The surface our binder covers belongs to 30S ribosomal protein S24e from a Candidatus Woesearchaeota archaeon. It takes in parts of a sheet, short helical stretches and a long, lysine-rich tail.

Here is the target: MELIVKNEKENGLLGRKEVTGTLAFSERTPSNKEVTEALSKKFNVPTEQVTVKHIYGSFGGITGTFDAHIYSSKEQMKKVEPKKKEKKADANAPAAK

And here is our starting design, a 63-residue helical minibinder: SEEEEIVFEEIVEENKDLLEEKGFSEEEVYDFVKDYFEYQNFDYEEDREELKEKVKDLIKDYN

Co-folded model of the target and the binder:
């Protein structure tokens, strides 16, 4: 997997860097964890301060895009990053596929 | 979305003086609001006051 940062925007209010870019991969779309670790390494921050928001792959392709947030501290991330609501309304029975 | 814009405008208006005092742009606030709508499955009636409180706290805590 190769990760290329296309855009970086500093958000001083939120204490984070808002990053978008592209991914090149050979076999499968990278996981959130794989992208998180790559960004952690690239920006030299702990993985606990990186939140990958989206990974978009292309159908049958070898490229994708991502957007992520890189926080100035773990404390700041805890304060700012929205947490998932406890209410998961998967009310429909799963499709048999 | 229309709800997203309404909540954003309310937040900016309620915190306009503080945002100006601290030197933050409306875009910085909008980025937070957008995250909330995408990540939280935002419910306008249930979640808007919590969102407003979080934004206010973020602005107040920043020097």
């Amino acid at each position: 997997m190769e990760l290329i940062v296309k855009n970086e925007k500093e958000n001083g209010l939120l204490g984070r860097k808002e990053v978008t870019g592209t991914l090149a991969f050979s076999e499968r779309t990278p996981s959130n964890k794989e992208v998180t670790e790559a960004l952690s390494k690239k920006f030299n921050v702990p993985t606990e301060q990186v939140t990958v928001k989206h990974i978009y792959g292309s159908f049958g392709g070898i490229t994708g895009t991502f957007d992520a947030h890189i926080y100035s501290s773990k404390e700041q991330m805890k304060k700012v990053e929205p947490k998932k609501k406890e209410k998961k309304a998967d009310a429909n029975a799963p499709a048999a596929k | 979305s229309e709800e997203e814009e309404i909540v954003f405008e309310e937040i900016v208006e309620e915190n306009k003086d503080l945002l100006e005092e601290k030197g933050f742009s409306e875009e910085e606030v909008y980025d937070f609001v957008k995250d909330y709508f995408e990540y939280q499955n935002f419910d306008y009636e249930e979640d808007r006051e919590e969102l407003k409180e979080k934004v206010k706290d973020l602005i107040k805590d920043y020097n």

Every structure and every effect on binding comes from computer prediction, with nothing measured. At the outset, the binder cannot be placed on the target with confidence. Each trial edits the current lead, our best design so far.

## Trial 1: F24V and Y62Q

The F24V, Y62Q variant is predicted to bind the target better. A credible complex appears, with both loop residues resting against target L13 and Q62 also hydrogen-bonding to its backbone. They seem to enclose this leucine together, though we cannot divide the credit. This becomes the current lead.

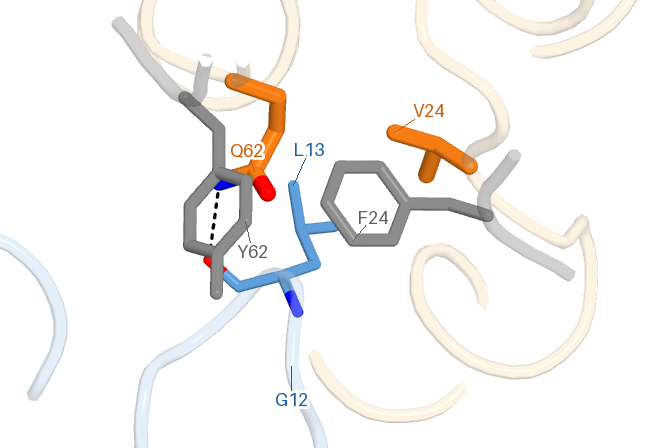
Y62Q and F24V beside target G12 and L13, with old side chains gray, new ones orange and target residues blue. Each close-up shows one of several predicted models, with close polar atoms joined by dashes; the description keeps to bonds found in a majority of the models.

## Trial 2: E28I and E50R

E28I with E50R: a far worse binder, by prediction. E28, in helix 2, had hydrogen-bonded with target N11 and the G12 backbone, while E50, in helix 3, only grazed target K85. Now no reliable pose remains. Isoleucine's side chain cannot hydrogen-bond, and arginine may repel the lysine-rich tail. We drop both.

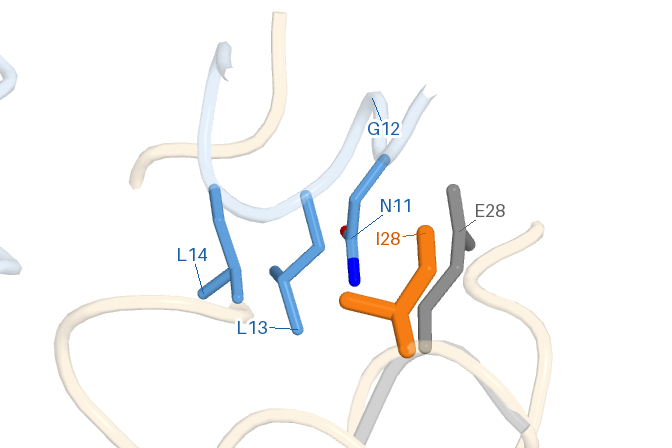
E28I near target N11, G12, L13 and L14, with the variant overlaid on the earlier pose.

## Trial 3: V29A and Y39F

Once V29A and Y39F enter helix 2, the modelled binder becomes far weaker. V29 had brushed target L13, and Y39 lay against target K53 and P82 through K84. Losing a hydroxyl and trimming a valine leaves the placement uncertain, for reasons the contacts don't settle. Neither edit stays.

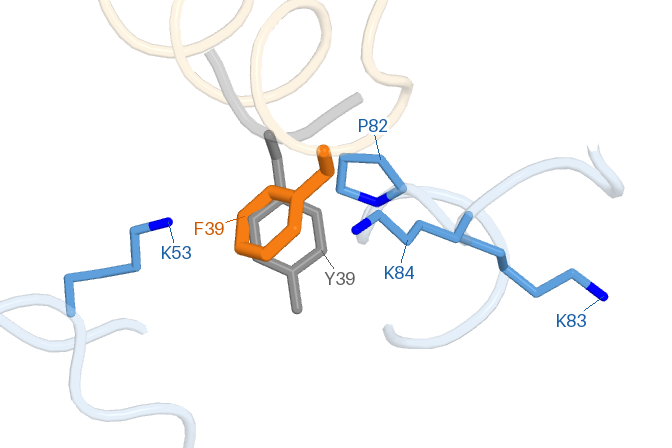
Y39F with target K53, P82, K83 and K84.

## Trial 4: D31S and Q62Y

For predicted binding, D31S with Q62Y is beneficial. In helix 2, D31 had a salt bridge to target K9 but sat near the like-charged target E18. Serine hydrogen-bonds to target R16 and E18, plausibly relieving that repulsion. The restored Y62 exchanges a backbone hydrogen bond for packing on target G12 as well as L13. We keep both.

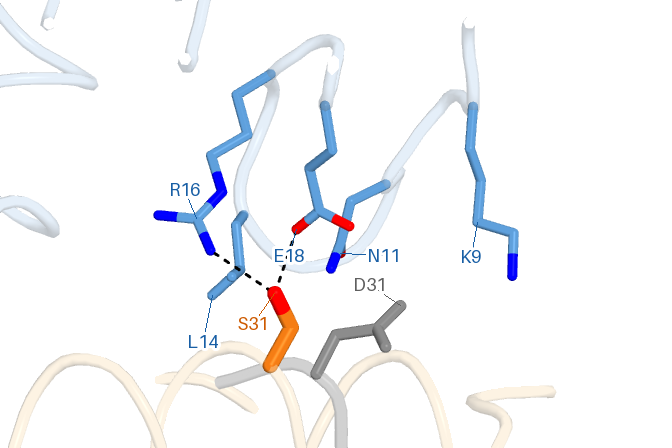
D31S among target K9, N11, L14, R16 and E18.

## Trial 5: F32L and Q40Y

The binder with F32L and Q40Y is a stronger predicted hit than the current lead. In helix 2, L32 holds target L14 but releases V80, which binder L58 picks up. Loop residue 40 trades a hydrogen bond to the target K83 backbone for ring packing on K85. Binder K54 gains a bond to the target K79 backbone, while S31 loses its bond to R16. The surfaces may simply fit better, and both edits carry forward.

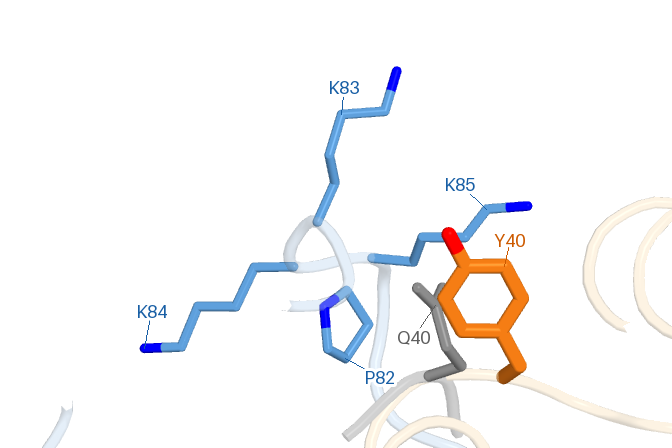
Q40Y alongside target P82, K83, K84 and K85.

## Trial 6: E28K and L32V

The E28K, L32V variant is expected to bind worse. K28 still meets target N11 and L13 but loses glutamate's hydrogen bonds to the G12 and L13 backbone. V32 still touches target L14. Reversing the charge near target K9 could hurt, as could the smaller hydrophobic side chain. The lead stands.

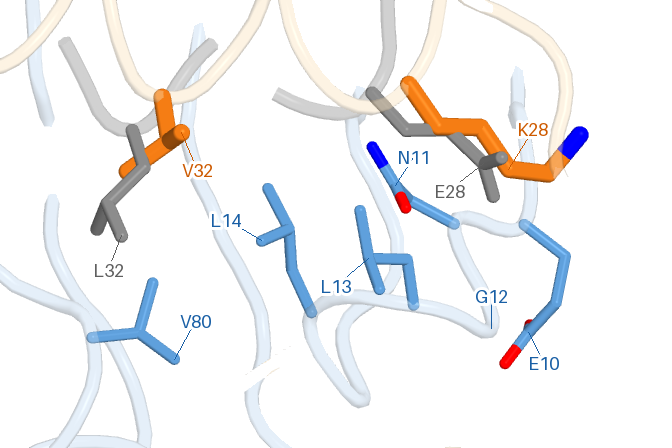
E28K and L32V with target E10 through L14 and V80.

## Trial 7: V24M, Y36W and Y40Q

V24M, Y36W and Y40Q: a worse binder in the model. M24 and, in helix 2, W36 keep their predecessors' partners, target L13 and P82. Q40 touches target P82 and K85 and regains the K83 backbone bond. However, binder E28 loses its bonds to target G12 and L13, so the bulkier residues may disturb the seating. All three are discarded.

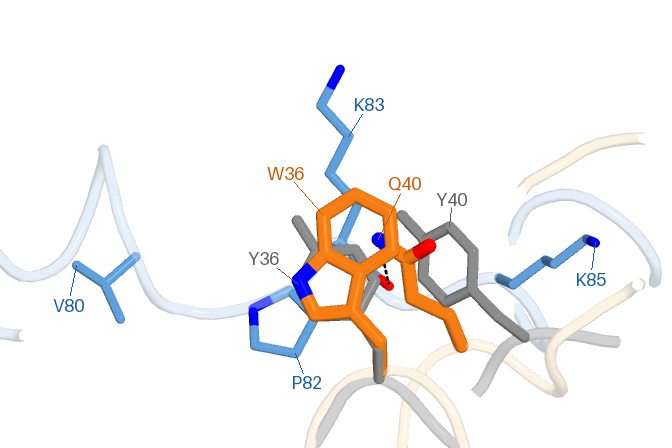
Y40Q and Y36W near target V80, P82, K83 and K85.

## Trial 8: Y36I and Y44F

With Y36I and Y44F introduced, predicted binding weakens. I36 still touches target P82, and loop position 44 has no lasting contact either way. Binder Y39 swaps target K84 for K53 and H54. Aromatic rings stack well on proline, so losing one is a plausible cost. We keep the tyrosines.

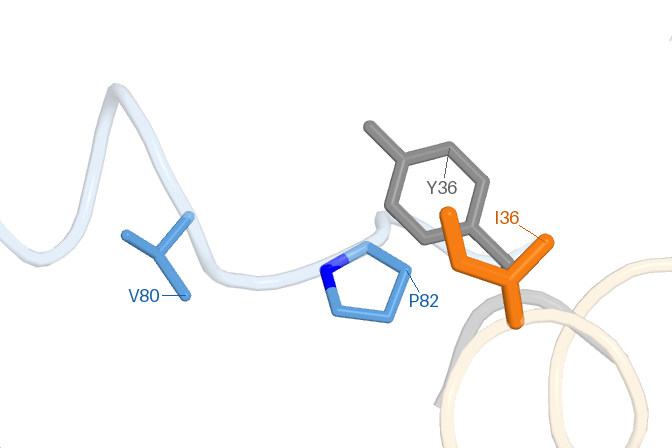
Y36I beside target V80 and P82.

## Trial 9: E28A and L32K

For modelled binding, E28A with L32K is detrimental. A28 retains only its packing on target L13. K32 still touches target L14 and reaches V80, hydrogen-bonding to its backbone, but the pose shifts, and binder K54 and L58 let go of target K79 and V80. A charge probably sits poorly in this hydrophobic patch. The lead is unchanged.

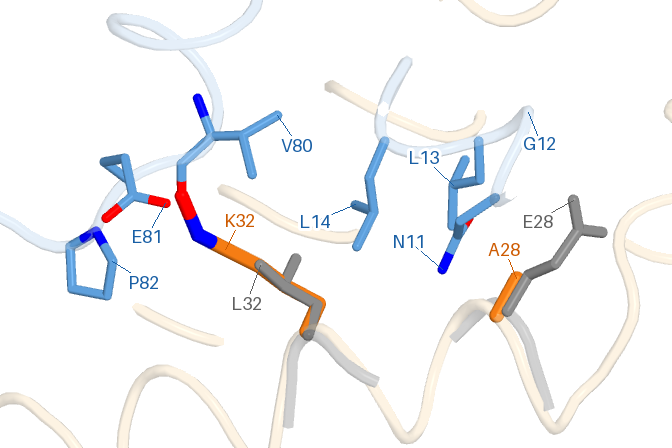
E28A and L32K with target N11 through L14 and V80 through P82.

## Trial 10: D35Y and Y44D

The binder with D35Y and Y44D is a far weaker predicted hit than the current lead. D35, in helix 2, formed a salt bridge with target R16, despite the nearby acid E81. Tyrosine packs on target R16, H69 and P82 and hydrogen-bonds to E81, but the bridge is gone, and binder E28 loses target N11 and G12. D44 finds no steady partner. Added packing apparently cannot cover those losses, and we reject the pair.

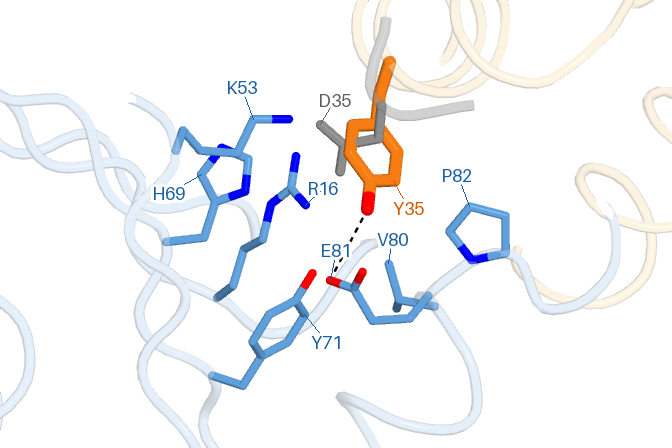
D35Y amid target R16, H69, E81, P82 and neighbours.

## Trial 11: Y44F and D47Q

The Y44F, D47Q variant is predicted to bind about as well. F44 remains out of steady contact. In helix 3, Q47 gives up the salt bridge to target K85, while binder Y40 and L58 gain packing on target P82 and L13. That bridge looks dispensable or compensated here. The lead stays.

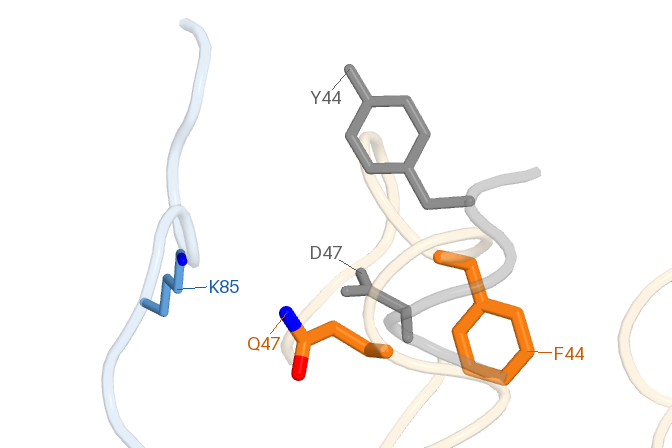
Y44F and D47Q with target K85, the old binder overlaid on the new pose.

## Trial 12: E28W and Y62A

E28W with Y62A: a far worse computed binder. W28 lies on target L13 and L14 but loses all of glutamate's hydrogen bonds, and binder L32 comes off L14, perhaps crowded out. A62 scarcely reaches target L13, which tyrosine had covered along with G12. Neither is kept.

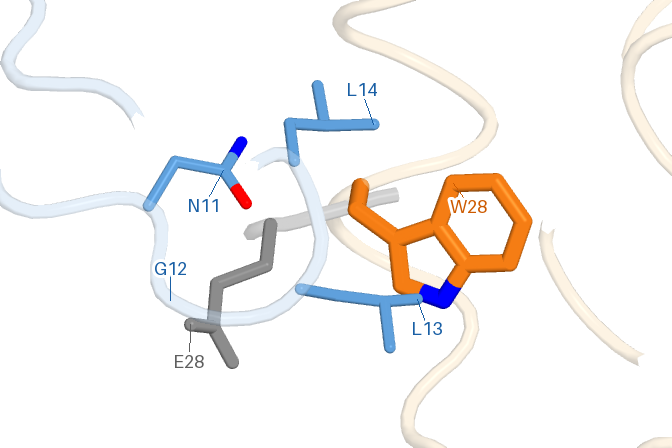
E28W against target N11, G12, L13 and L14.

## Trial 13: E28D and F37A

Once E28D and F37A are introduced, the binder is predicted to become far tighter. The shorter acid gives up the target G12 and L13 backbone bonds, keeps N11 and the L13 packing, and gains a salt bridge to target K9. That bridge is an attractive explanation, but F37A, in helix 2, could contribute indirectly despite having no steady contact. This is our new lead.

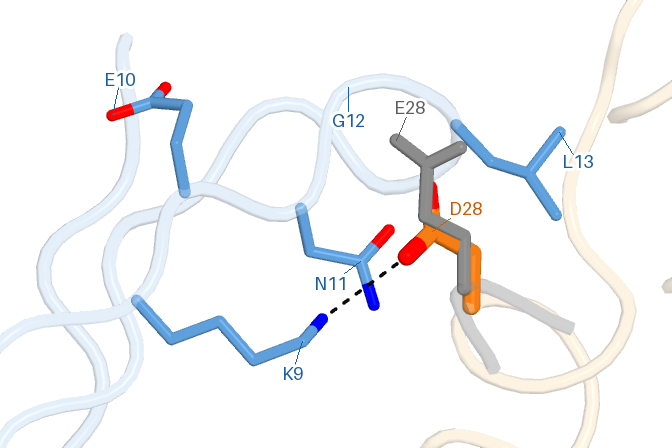
E28D with target K9, E10, N11, G12 and L13.

## Trial 14: N41D and D57K

For expected binding, N41D with D57K is neutral. Neither loop position 41 nor position 57 in helix 3 holds the target, before or after. Binder E50 gains a salt bridge to target K85 without evident benefit. We stay with the lead.

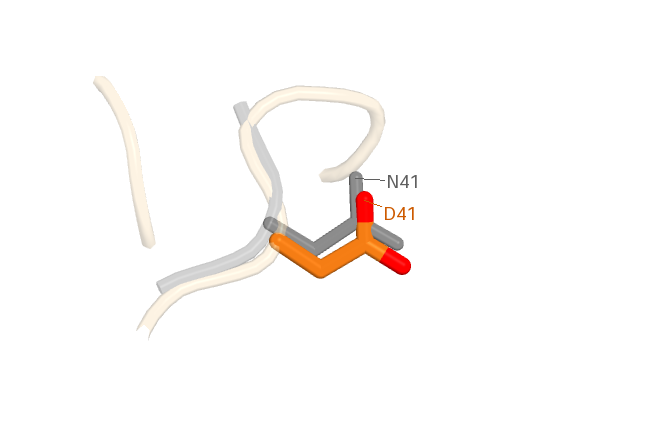
N41D, with no target residue close enough to draw.

## Trial 15: E50D and Y62A

The binder with E50D and Y62A is a weaker predicted hit than the current lead. Position 50 loses only a glancing touch on target K85, whereas alanine again strips most of the packing from target G12 and L13. The missing ring is the likelier cause. Both edits are dropped.

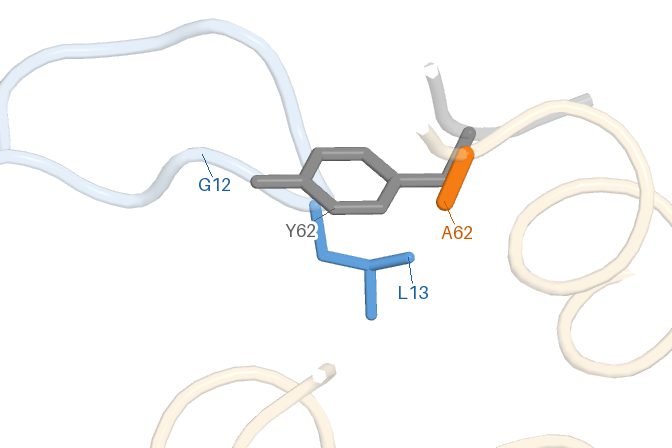
Y62A beside target G12 and L13.

## Trial 16: V12L, E53N and V55M

The V12L, E53N, V55M variant is predicted to bind better. Position 12 in helix 1 and position 53 in helix 3 stay off the target, while M55, also in helix 3, now just reaches target L13. Elsewhere, binder A37 and N41 engage target K87, and Y39 packs on K85. The effect may be indirect, as the edited residues' contacts explain little. We keep all three.

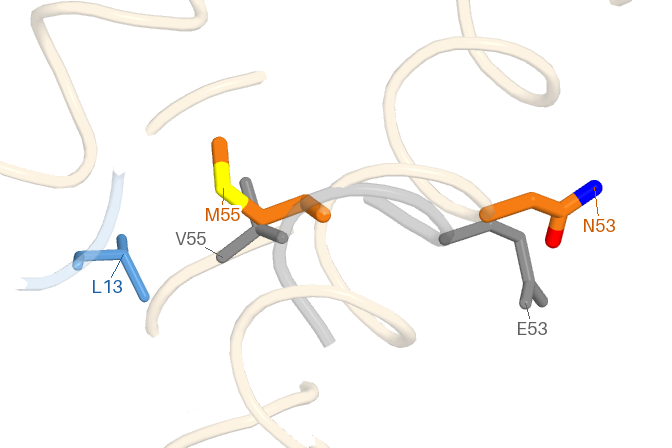
V55M and E53N with target L13.

## What this target wants

That last variant is the best design overall, with a confidently modelled interface and far better predicted binding than the start: SEEEEIVFEEILEENKDLLEEKGVSEEDVYSLVKDYAEYYNFDYEEDREELKNKMKDLIKDYN

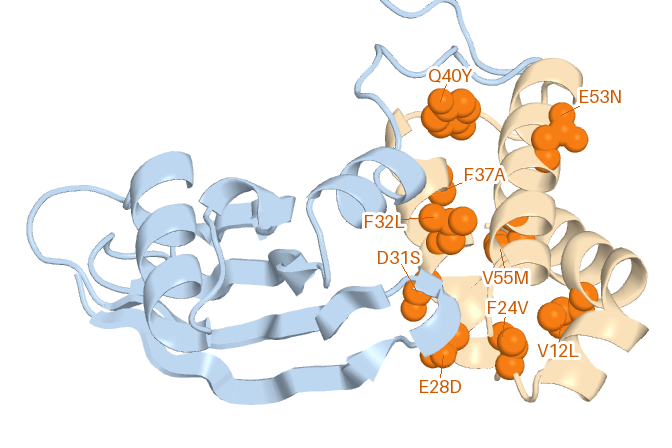
The final complex, target pale blue and binder pale orange, with side chains changed from the start as orange spheres.

The predictions favor hydrophobic cover for target L13, L14 and V80, supplied by binder V24, Y62, L32 and L58. Along helix 2, they favor aspartate at 28 for target K9 and N11, a small, neutral hydrogen-bonder at 31 for target E18, and aspartate at 35 for target R16.

Against the target's tail, from P82 to K85, they favor tyrosines at 36, 39 and 40. Binder N41, D43 and Y44 hydrogen-bond farther along it, and E46 and D47 pair with its lysines, though these contacts are less well tested.

Since edits always came in groups, the warnings are inferences too. The predictions argue against nonpolar or positive residues at 28, lysine at 32, a bulky replacement for the acid at 35, and alanine at 62.